Biochemist: The target is the Maintenance of Photosystem II under High light 2 C-terminal domain-containing protein from the liverwort Marchantia polymorpha, and the binder is a nanobody. Both are numbered straight along the chains shown.
Target sequence: MPRFCLRLVSAAESIQKAVYELSKAGQALDSSDFSTASAVLGCNAWIVDVKAALSTVSKSAEEQNEADSFGTALASLQTAVSAKDTEGSKSAFVASASTLEKWSSLTGFSEQIKGL
Starting binder sequence: DVQLVESGGGLVQPGGSLRLSCAASGRSFSITNDGWFRQAPGKEREFVVAISWDGTTYDAVSLEGRFTISRDNAKNTVYLQINSLRPEDTAVYYCASGYLFLGGSYRRPSGYHYWGQGTLVTVSS

Folding the sequences together gives this model.
């Protein structure tokens, strides 16, 4: 069903792409560039791919809960950016970044991504 | 546009202390992470210290805690306090900013999007 937005790539590639795209979104939010932020956070394959990657890599309930929290934060970010809600977008961005950071710490996955 | 400008470098004696400043403009400290790197002649750029948006700090273990990062959000300024200076601390010091510290990326230049032009610290022997 989500094949339209999905591309089969390795978990490491998906997560590395998400780090890049989220950094672009953060940069756009710093300069109040909602056009760029919306383009990054629209219906894009990297969002589908990173959610699938986190689910695949997560082994424990704690890891999966953090992966779910990331998905929720990212959805809130998409909504806030679409509404051009400056404070809501910054808050949701921080939640997205911090949940992904915590997930990577819990799983140890970041040890397998070169260039990070 | 984000701009970072370092200041406070100069000539110091061994055992002395120095405080570097990084004045930032065009950014929000509520969502950015900041770091300090240094580059000695003939060497690659080396991680020194970093601070995340929530105030968590990271430092290079080899520097034995002599380097401390702090941040003043009201002044849009990041500081590097360097204590017990040694001749091997002679380098150009750079501040940098980014948005994510995933997988130890605070240790690598690739984890940062913006860079200052640097300030030179020389420790005389």
């Amino acid at each position: 069903m989500p094949r339209f937005c999905l591309r089969l790539v390795s978990a490491a590639e998906s997560i590395q792409k998400a780090v890049y795209e989220l950094s672009k979104a953060g940069q756009a939010l710093d300069s109040s560039d909602f056009s760029t932020a919306s383009a990054v956070l629209g219906c894009n394959a990297w969002i589908v791919d990173v959610k699938a990657a986190l689910s695949t890599v997560s082994k424990s309930a704690e890891e999966q809960n953090e992966a779910d929290s990331f998905g929720t934060a990212l959805a809130s970010l998409q909504t806030a950016v679409s509404a051009k809600d400056t404070e809501g977008s910054k808050s949701a961005f921080v939640a997205s970044a911090s949940t992904l950071e915590k997930w990577s710490s819990l799983t140890g996955f970041s040890e397998q991504i070169k260039g990070l | 546009d984000v701009q970072l400008v370092e200041s406070g470098g100069g000539l110091v004696q061994p055992g002395g202390s120095l405080r570097l400043s990084c004045a930032a403009s065009g950014r929000s400290f509520s969502i950015t992470n900041d770091g300090w790197f240094r580059q000695a002649p003939g060497k690659e750029r080396e991680f020194v210290v970093a601070i995340s948006w929530d105030g968590t700090t990271y430092d290079a273990v080899s520097l034995e805690g002599r380097f401390t990062i702090s941040r003043d959000n009201a002044k849009n300024t990041v500081y590097l306090q360097i204590n017990s200076l040694r001749p091997e601390d002679t380098a150009v010091y750079y501040c940098a900013s980014g948005y994510l510290f995933l997988g130890g990326s605070y240790r690598r230049p690739s984890g940062y999007h913006y860079w200052g032009q640097g300030t030179l610290v020389t420790v005389s022997s």
How does the starting design sit?

Structural biologist: Everything we say about structure or binding here is computed; none of it has been measured. In the model, the binder's third CDR loop does most of the work. Its Leu100 packs on the target's Val19, Leu22 and Ala97, while its Tyr99 packs on the target's Gly26, Gln27 and Phe93 and hydrogen-bonds to Asp30. Ile31, in the first loop, covers Phe93, Val94 and Lys90, and Trp53, in the second, rests on Val94. The site is mostly helical, greasy in the middle, with acidic Asp30 and Glu101 nearby.

Biochemist: The first step changes one residue in the third loop. Evaluate Tyr99→Lys: better binder, worse binder, or equivalent?

Structural biologist: A much worse binder, by prediction. The parent's Tyr99 packs on the target's Gly26, Gln27, Asp30 and Phe93 and hydrogen-bonds to Asp30. With Lys99, the model finds no reliable placement at the site. Lysine could pair with an acid, but it has no aromatic ring to lay on this surface, which probably matters more. The parent sequence stays.

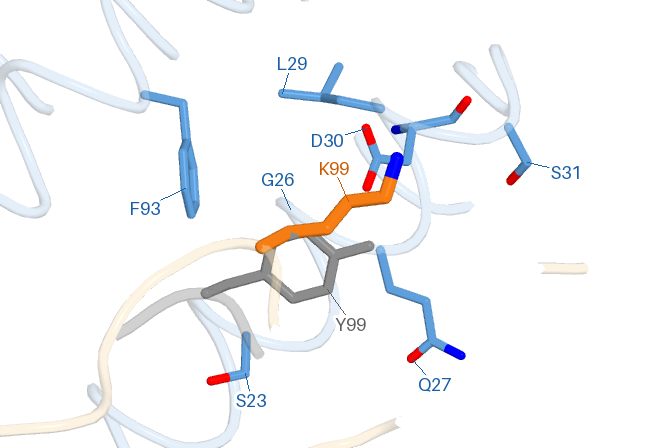
Tyr99→Lys laid onto the earlier design's pose, with the old side chain gray, the new one orange and target residues including Gln27, Asp30 and Phe93 blue. Only one of the repeated predictions is pictured each time, with dashes for its possible hydrogen bonds; the text follows the consensus of the predictions, so the two can differ.

Biochemist: Next, later in the same loop, His113→Asn: keep or toss, binding-wise?

Structural biologist: Keep; predicted binding improves. His113 packs on the target's Ser23, whereas Asn113 only grazes Ser23 and Gln27. The binder's Leu100 now packs on Ser23 as well. These small shifts don't clearly explain the gain, but Asn113 enters the parent sequence.

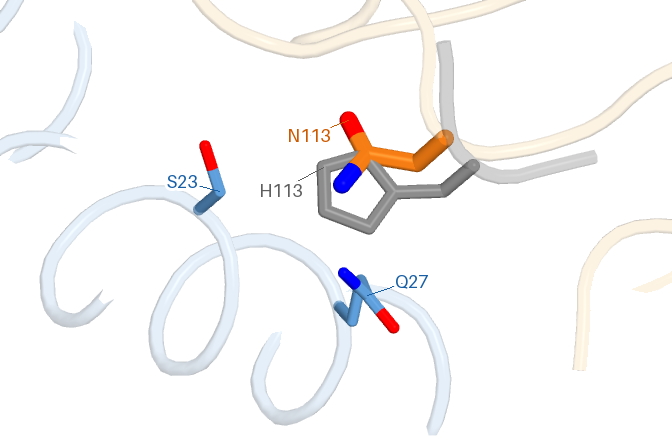
His113→Asn beside target residues Ser23 and Gln27.

Biochemist: Back to position 99. Could Tyr99→Arg cost the binder some of its grip on the target?

Structural biologist: Yes, the modelled grip loosens greatly. Tyrosine's packing and its hydrogen bond to the target's Asp30 have no dependable replacement, because the variant's pose is unreliable. Arginine, like lysine, brings a positive charge but no aromatic ring, so the same inference holds. Tyr99 remains.

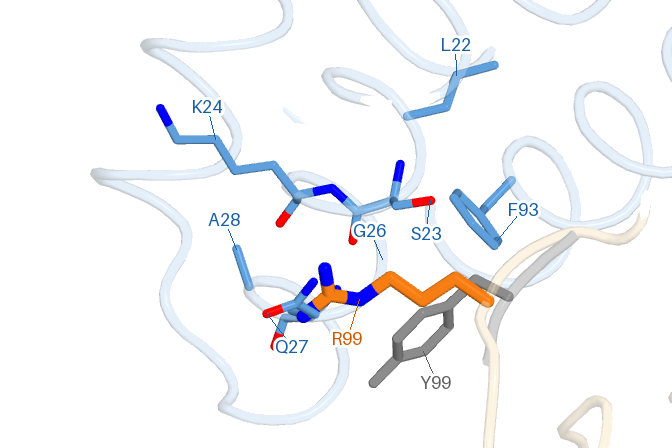
Tyr99→Arg laid onto the earlier design's pose, near target residues Ser23, Gln27 and Phe93.

Biochemist: Would one anticipate the Leu100→Pro variant to bind the target less well than the parent sequence?

Structural biologist: Yes, far weaker binding is expected from the model. The binder's Leu100 is buried against the target's Val19, Leu22, Ser23 and Ala97. Pro100 cannot be placed there with confidence. Proline is smaller and stiffens the backbone, so it probably fills this greasy patch poorly. Leu100 stays.

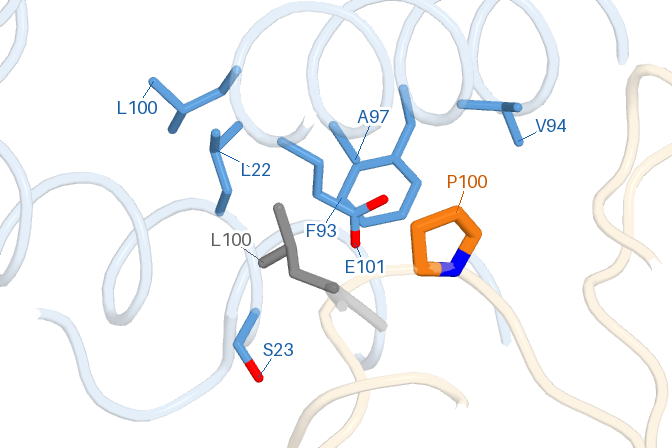
Leu100→Pro near target residues Leu22, Ser23 and Ala97.

Biochemist: May I ask you to tell me whether the Arg108→Asn variant, also in the third loop, binds the target less or more avidly than the parent sequence?

Structural biologist: Less avidly, by prediction. Neither Arg108 in this parent nor Asn108 holds a lasting contact with the target. The one recorded loss is elsewhere: the binder's Leu100 no longer packs on Ser23. That hardly accounts for the result, so the cause stays open. The parent sequence keeps Arg108.

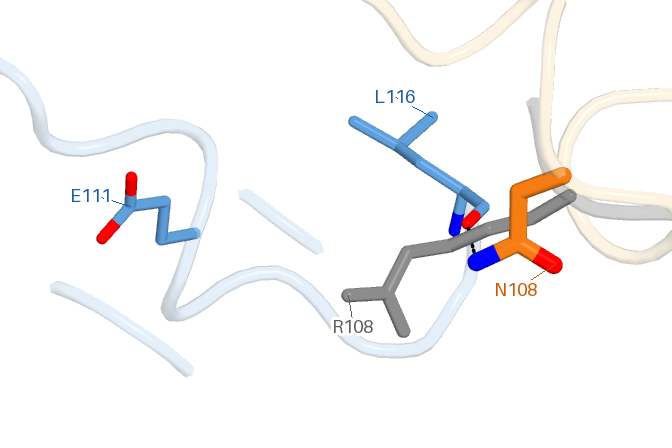
Arg108→Asn near target residues Glu111 and Leu116.

Biochemist: The next step pairs two first-loop replacements, Ser28→Lys and Thr32→Tyr. Does the binder bind the target better with them?

Structural biologist: No, much worse, according to the prediction. Ser28 and Thr32 both lightly touch the target's Asp30, and neither new side chain has a trustworthy position. A lysine near an aspartate might look attractive, so charge alone doesn't explain this, and the pair cannot be untangled. Neither is carried forward.

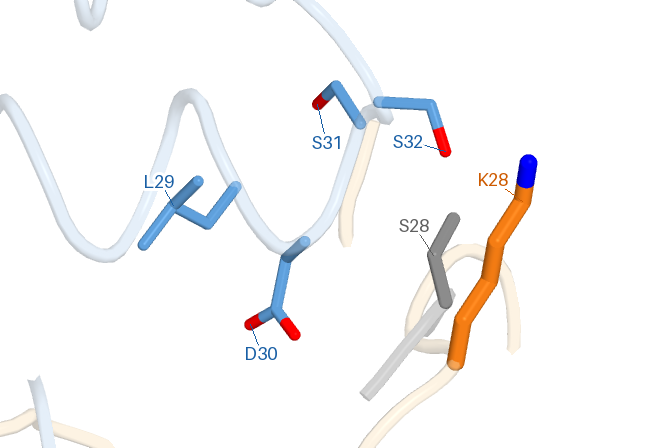
Ser28→Lys laid onto the earlier design's pose, near target residues Leu29, Asp30 and Ser31.

Biochemist: At the far end of the third loop, evaluate Tyr114→Pro: better binder, worse binder, or equivalent?

Structural biologist: A worse binder, the model suggests. Tyr114 packs on the target's Gln27 and hydrogen-bonds to it; Pro114 has no stable contact with the target. Proline's side chain can't form a hydrogen bond, which likely contributes. Tyr114 stays in the parent sequence.

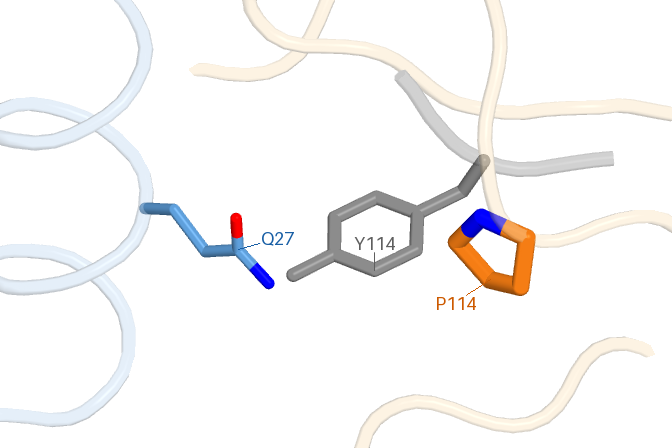
Tyr114→Pro beside target residue Gln27.

Biochemist: In the first loop, Ile31→Leu: keep or toss, binding-wise?

Structural biologist: Toss; predicted binding worsens. Ile31 packs on the target's Gly26, Asp30, Lys90, Phe93 and Val94. Leu31 keeps only Lys90 and Phe93, and the binder's Leu100 loses Ser23. The two side chains are equally greasy but branch differently, so shape is the likelier reason. Ile31 remains.

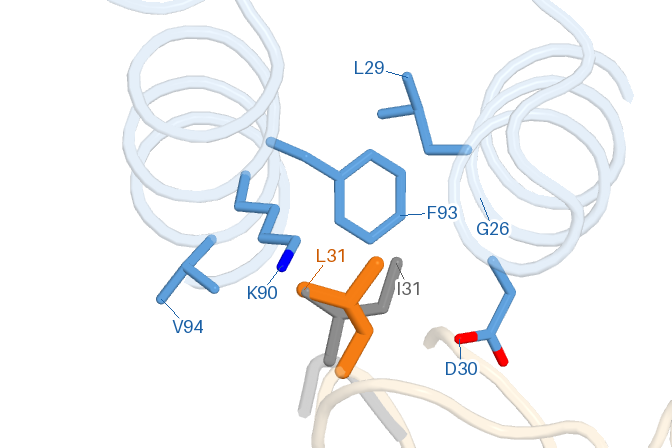
Ile31→Leu near target residues Gly26, Lys90, Phe93 and Val94.

Biochemist: Another pair: Ser30→Lys in the first loop and Leu102→Tyr in the third. Could they cost the binder some of its grip on the target?

Structural biologist: Yes, the computed grip loosens greatly. Ser30 just brushes the target's Lys90, while the binder's Leu102 packs on the target's Leu100 and Glu101. With both replaced, no pose can be trusted. Lys30 would put a positive charge near Lys90, which may hurt, but the bulkier Tyr102 could equally be responsible. The parent sequence is unchanged.

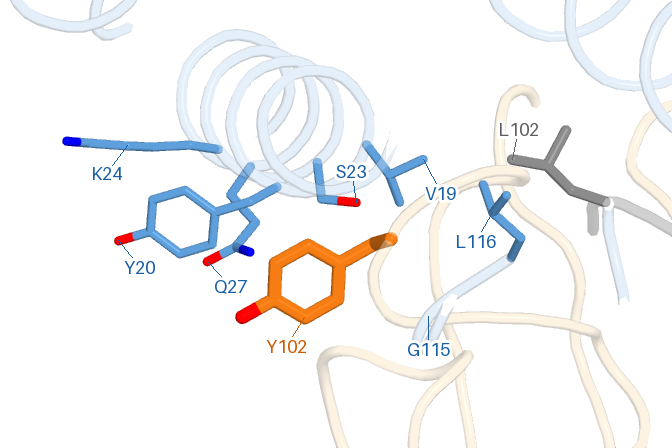
Leu102→Tyr laid onto the earlier design's pose, near target residues Val19, Gln27 and Leu116.

Biochemist: Now three together: Thr32→Arg, Trp53→Arg and Gly104→Asn, one in each loop. Would one anticipate this variant to bind the target less well than the parent sequence?

Structural biologist: No; far better binding is predicted. Arg32 packs on the target's Asp30 and forms a salt bridge with it, where Thr32 only skimmed it. Arg53 keeps Trp53's packing on Val94 and adds a salt bridge to Glu101. Asn104, like Gly104, has no lasting contact. Val2, in the framework, now packs on Asp30, though the binder's Leu100 loses Ser23 and Ser105 loses Leu116. Opposite charges plausibly drive the gain, but the credit can't be divided. All three join the parent sequence.

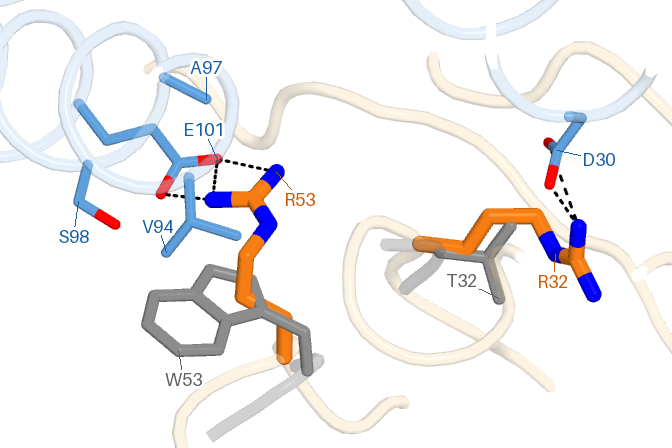
Trp53→Arg and Thr32→Arg near target residues Asp30, Val94 and Glu101.

Biochemist: Another trio: Ser30→Asp, Leu100→Val and Phe101→Pro. May I ask you to tell me whether this variant binds the target less or more avidly than the parent sequence?

Structural biologist: Less avidly, as modelled. Asp30 of the binder touches the target's Lys90 and Val94 as faintly as Ser30 did. Val100 keeps Val19 and Leu22 but loses Ala97 and Glu101, perhaps because it is shorter. Pro101 loses the backbone hydrogen bond that Phe101 makes to Glu101. Arg32 also stops packing on the target's Asp30, and Val2 shifts from there to Gln27. No single replacement can be blamed, and none is kept.

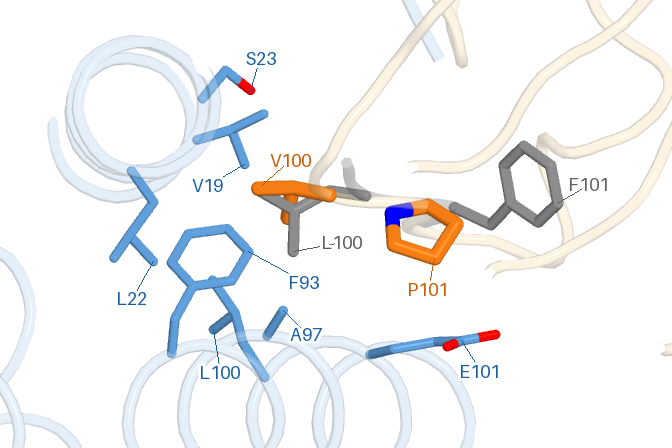
Leu100→Val and Phe101→Pro near target residues Val19, Leu22, Ala97 and Glu101.

Biochemist: Does the binder bind the target better with Phe101→Thr and Ser105→Ala, both in the third loop?

Structural biologist: No, worse, by prediction. Thr101 preserves the backbone hydrogen bond to the target's Glu101, and Ala105 gains a faint touch on Leu116. Tyr114 even picks up a hydrogen bond to Gln27, while Val2 loses its packing on Asp30. The contacts don't explain the decline well. Phe101 and Ser105 stay.

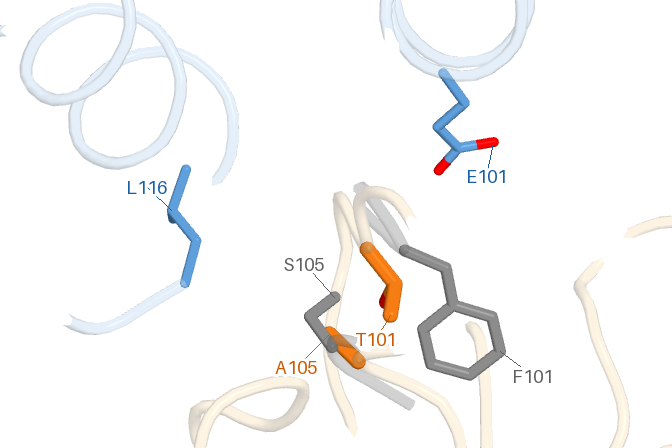
Phe101→Thr and Ser105→Ala near target residues Glu101 and Leu116.

Biochemist: Evaluate Leu102→Met with Asn113→His, which restores the starting residue at 113: better binder, worse binder, or equivalent?

Structural biologist: A better binder, the prediction says. Leu102 packs on the target's Val19 and Ser104; Met102 holds both and adds Leu100 and Leu116. His113 packs on Ser23, which Asn113 barely reached. Methionine's long, flexible, greasy side chain may suit this patch, but the two effects aren't separated. Notably, histidine returns here although asparagine was favored earlier, in a different parent. Both replacements are carried forward.

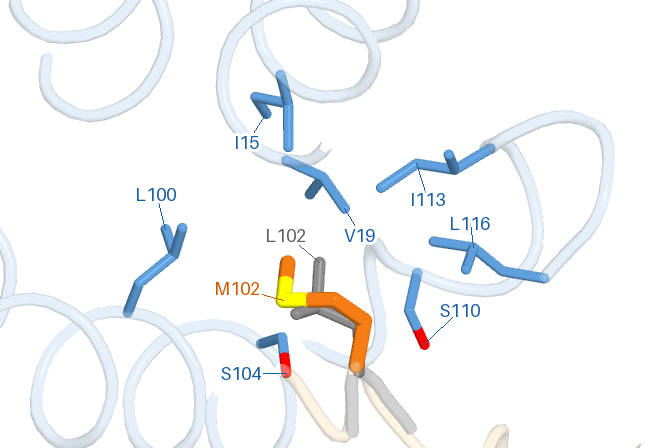
Leu102→Met near target residues Val19, Leu100, Ser104 and Leu116.

Biochemist: Three more in the third loop: Tyr99→Phe, Met102→Asn and Ser110→Ala. Keep or toss, binding-wise?

Structural biologist: Toss; predicted binding worsens greatly. Phe99 still packs well, but its side chain cannot make tyrosine's hydrogen bond to the target's Asp30. Asn102 keeps Val19 and gains Ile113 and a hydrogen bond to the backbone of Lys114, yet gives up Leu100, Ser104 and Leu116. Ala110 loses Ser110's hydrogen bond to the backbone of Gly115. Hydrogen bonds from Arg27, Arg53 and Gly103 vanish too. Lost polar contacts probably contribute, but the shares are unknown. The parent sequence stands.

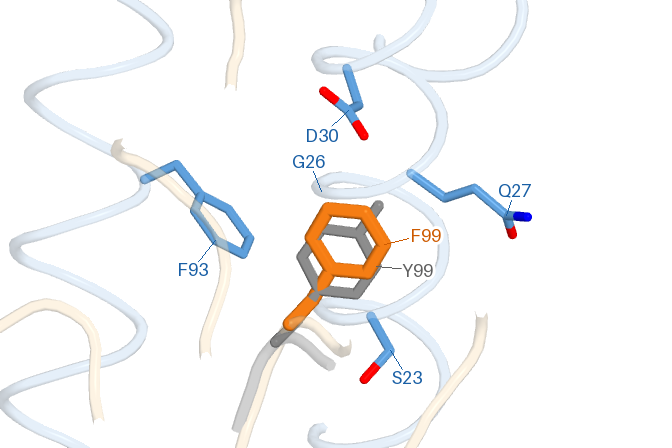
Tyr99→Phe near target residues Gln27, Asp30 and Phe93.

Biochemist: In the second loop, could Arg53→Lys cost the binder some of its grip on the target?

Structural biologist: Yes, the modelled grip loosens. Lys53 keeps the salt bridge to the target's Glu101 and the packing on Val94, and adds Ala97, but it loses Arg53's hydrogen bond to Ser98. Elsewhere, some contacts appear and others go, including Arg27's backbone hydrogen bond to Asp30. A positive charge alone seems not to be enough; arginine's extra capacity for hydrogen bonding may matter. Arg53 stays.

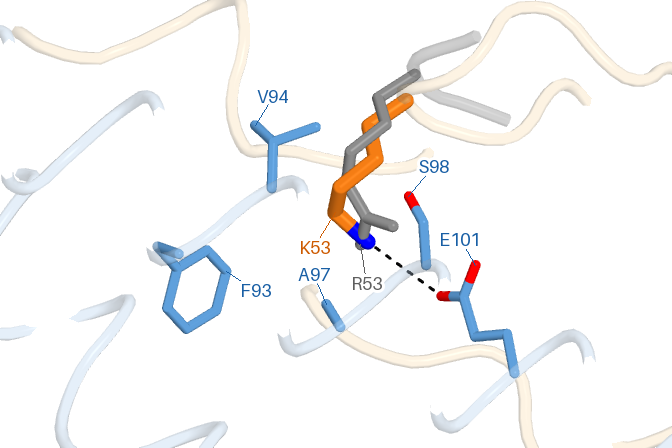
Arg53→Lys near target residues Val94, Ala97, Ser98 and Glu101.

Biochemist: Would one anticipate the variant with Gly26→Asp, Leu100→Arg and His113→Phe to bind the target less well than the parent sequence?

Structural biologist: Yes, far weaker binding is predicted. Gly26 of the binder sits lightly against the target's Asp30, its Leu100 packs on Val19, Leu22, Ala97 and Glu101, and His113 packs on Ser23. None of the replacements has a dependable placement. A charged Arg100 probably fits the greasy patch badly, though the other two may share the blame. All three are dropped.

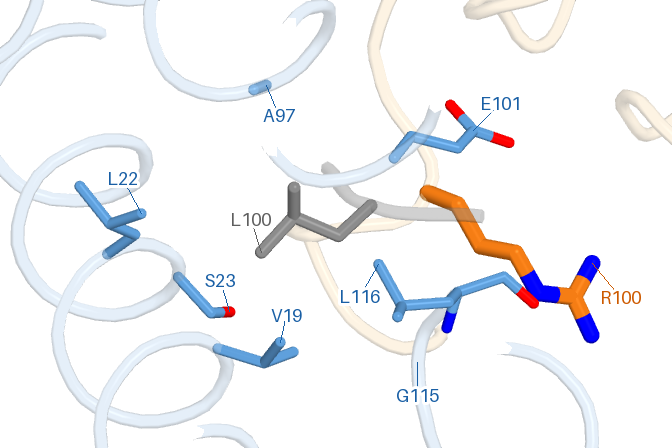
Leu100→Arg near target residues Val19, Leu22, Ala97 and Glu101.

Biochemist: May I ask you to tell me whether the variant with Tyr99→Arg and Ser110→Lys binds the target less or more avidly than the parent sequence?

Structural biologist: Far less avidly, by prediction. Tyr99's packing and its hydrogen bond to the target's Asp30, and Ser110's to the backbone of Gly115, have no reliable successors. Tyr99→Arg fared just as badly alone in an earlier parent, so loss of the aromatic ring probably weighs heavily here; Lys110's share is unknown. The parent sequence is kept.

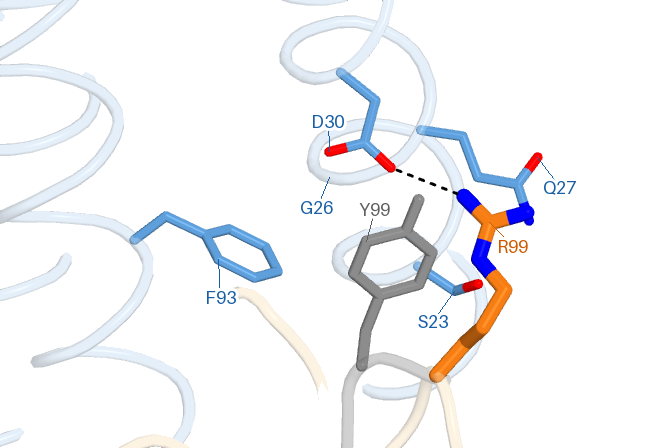
Tyr99→Arg near target residues Gly26, Gln27, Asp30 and Phe93.

Biochemist: Does the binder bind the target better with Leu100→Phe and Met102→Leu?

Structural biologist: No, about the same, as computed. Phe100 keeps all of Leu100's contacts and adds the target's Leu100. Leu102 holds Val19 and Leu116 and gains Glu101, but loses Leu100 and Ser104. Tyr99 gains hydrogen bonds to the backbones of Gly26 and Gln27, while Gly103 loses its own to Ser104. Both positions stay greasy, which may be why little changes. The pair isn't adopted.

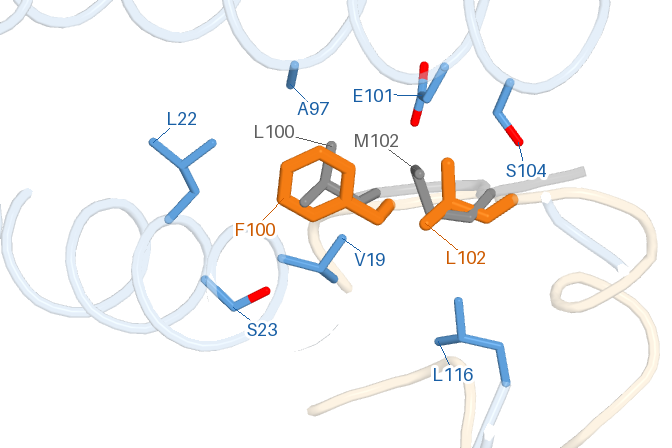
Met102→Leu and Leu100→Phe near target residues Val19, Leu22, Ala97 and Leu116.

Biochemist: So which design is the overall best?

Structural biologist: The parent sequence that came out of the Leu102→Met and Asn113→His step. It differs from the start by Thr32→Arg, Trp53→Arg, Leu102→Met and Gly104→Asn, and is predicted to bind far better than the start.
Final binder sequence: DVQLVESGGGLVQPGGSLRLSCAASGRSFSIRNDGWFRQAPGKEREFVVAISRDGTTYDAVSLEGRFTISRDNAKNTVYLQINSLRPEDTAVYYCASGYLFMGNSYRRPSGYHYWGQGTLVTVSS

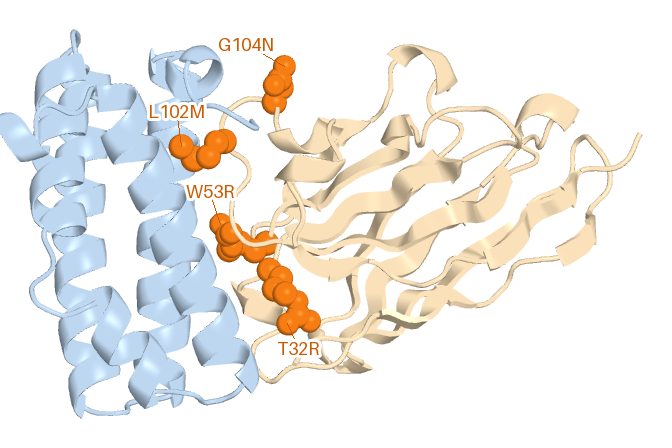
The whole final complex, with the target pale blue, the binder pale orange and the side chains that differ from the start shown as orange spheres.

Biochemist: What does this target want from a binder?

Structural biologist: The predictions favor a greasy core with well-placed polar contacts around it. At 99 they favor tyrosine, which packs beside Phe93 and bonds to Asp30; lysine and arginine each fail badly alone, while phenylalanine was tested only in company. At 100, a large greasy side chain suits Val19, Leu22 and Ala97: leucine serves, phenylalanine looks tolerable, and proline is best avoided. Arginine and valine also fared poorly there, though only in combinations. At 102, methionine or leucine seems suitable; tyrosine and asparagine appeared only in losing groups.

At 31, isoleucine is favored over leucine. At 53, arginine is favored over lysine, reaching both Glu101 and Ser98. Arg32 opposite Asp30 looks promising, but it was never tested alone. Tyr114 and Arg108 are safer kept, the latter for reasons the contacts don't show. Ser110's bond to Gly115 looks worth preserving, with less certainty. Position 113 depends on its surroundings: asparagine won in one parent, and histidine came back with Met102 in another. Above all, the predictions warn against treating positive charge as a cure-all near the acids: it seems to help at 32 and 53, but not in place of Tyr99.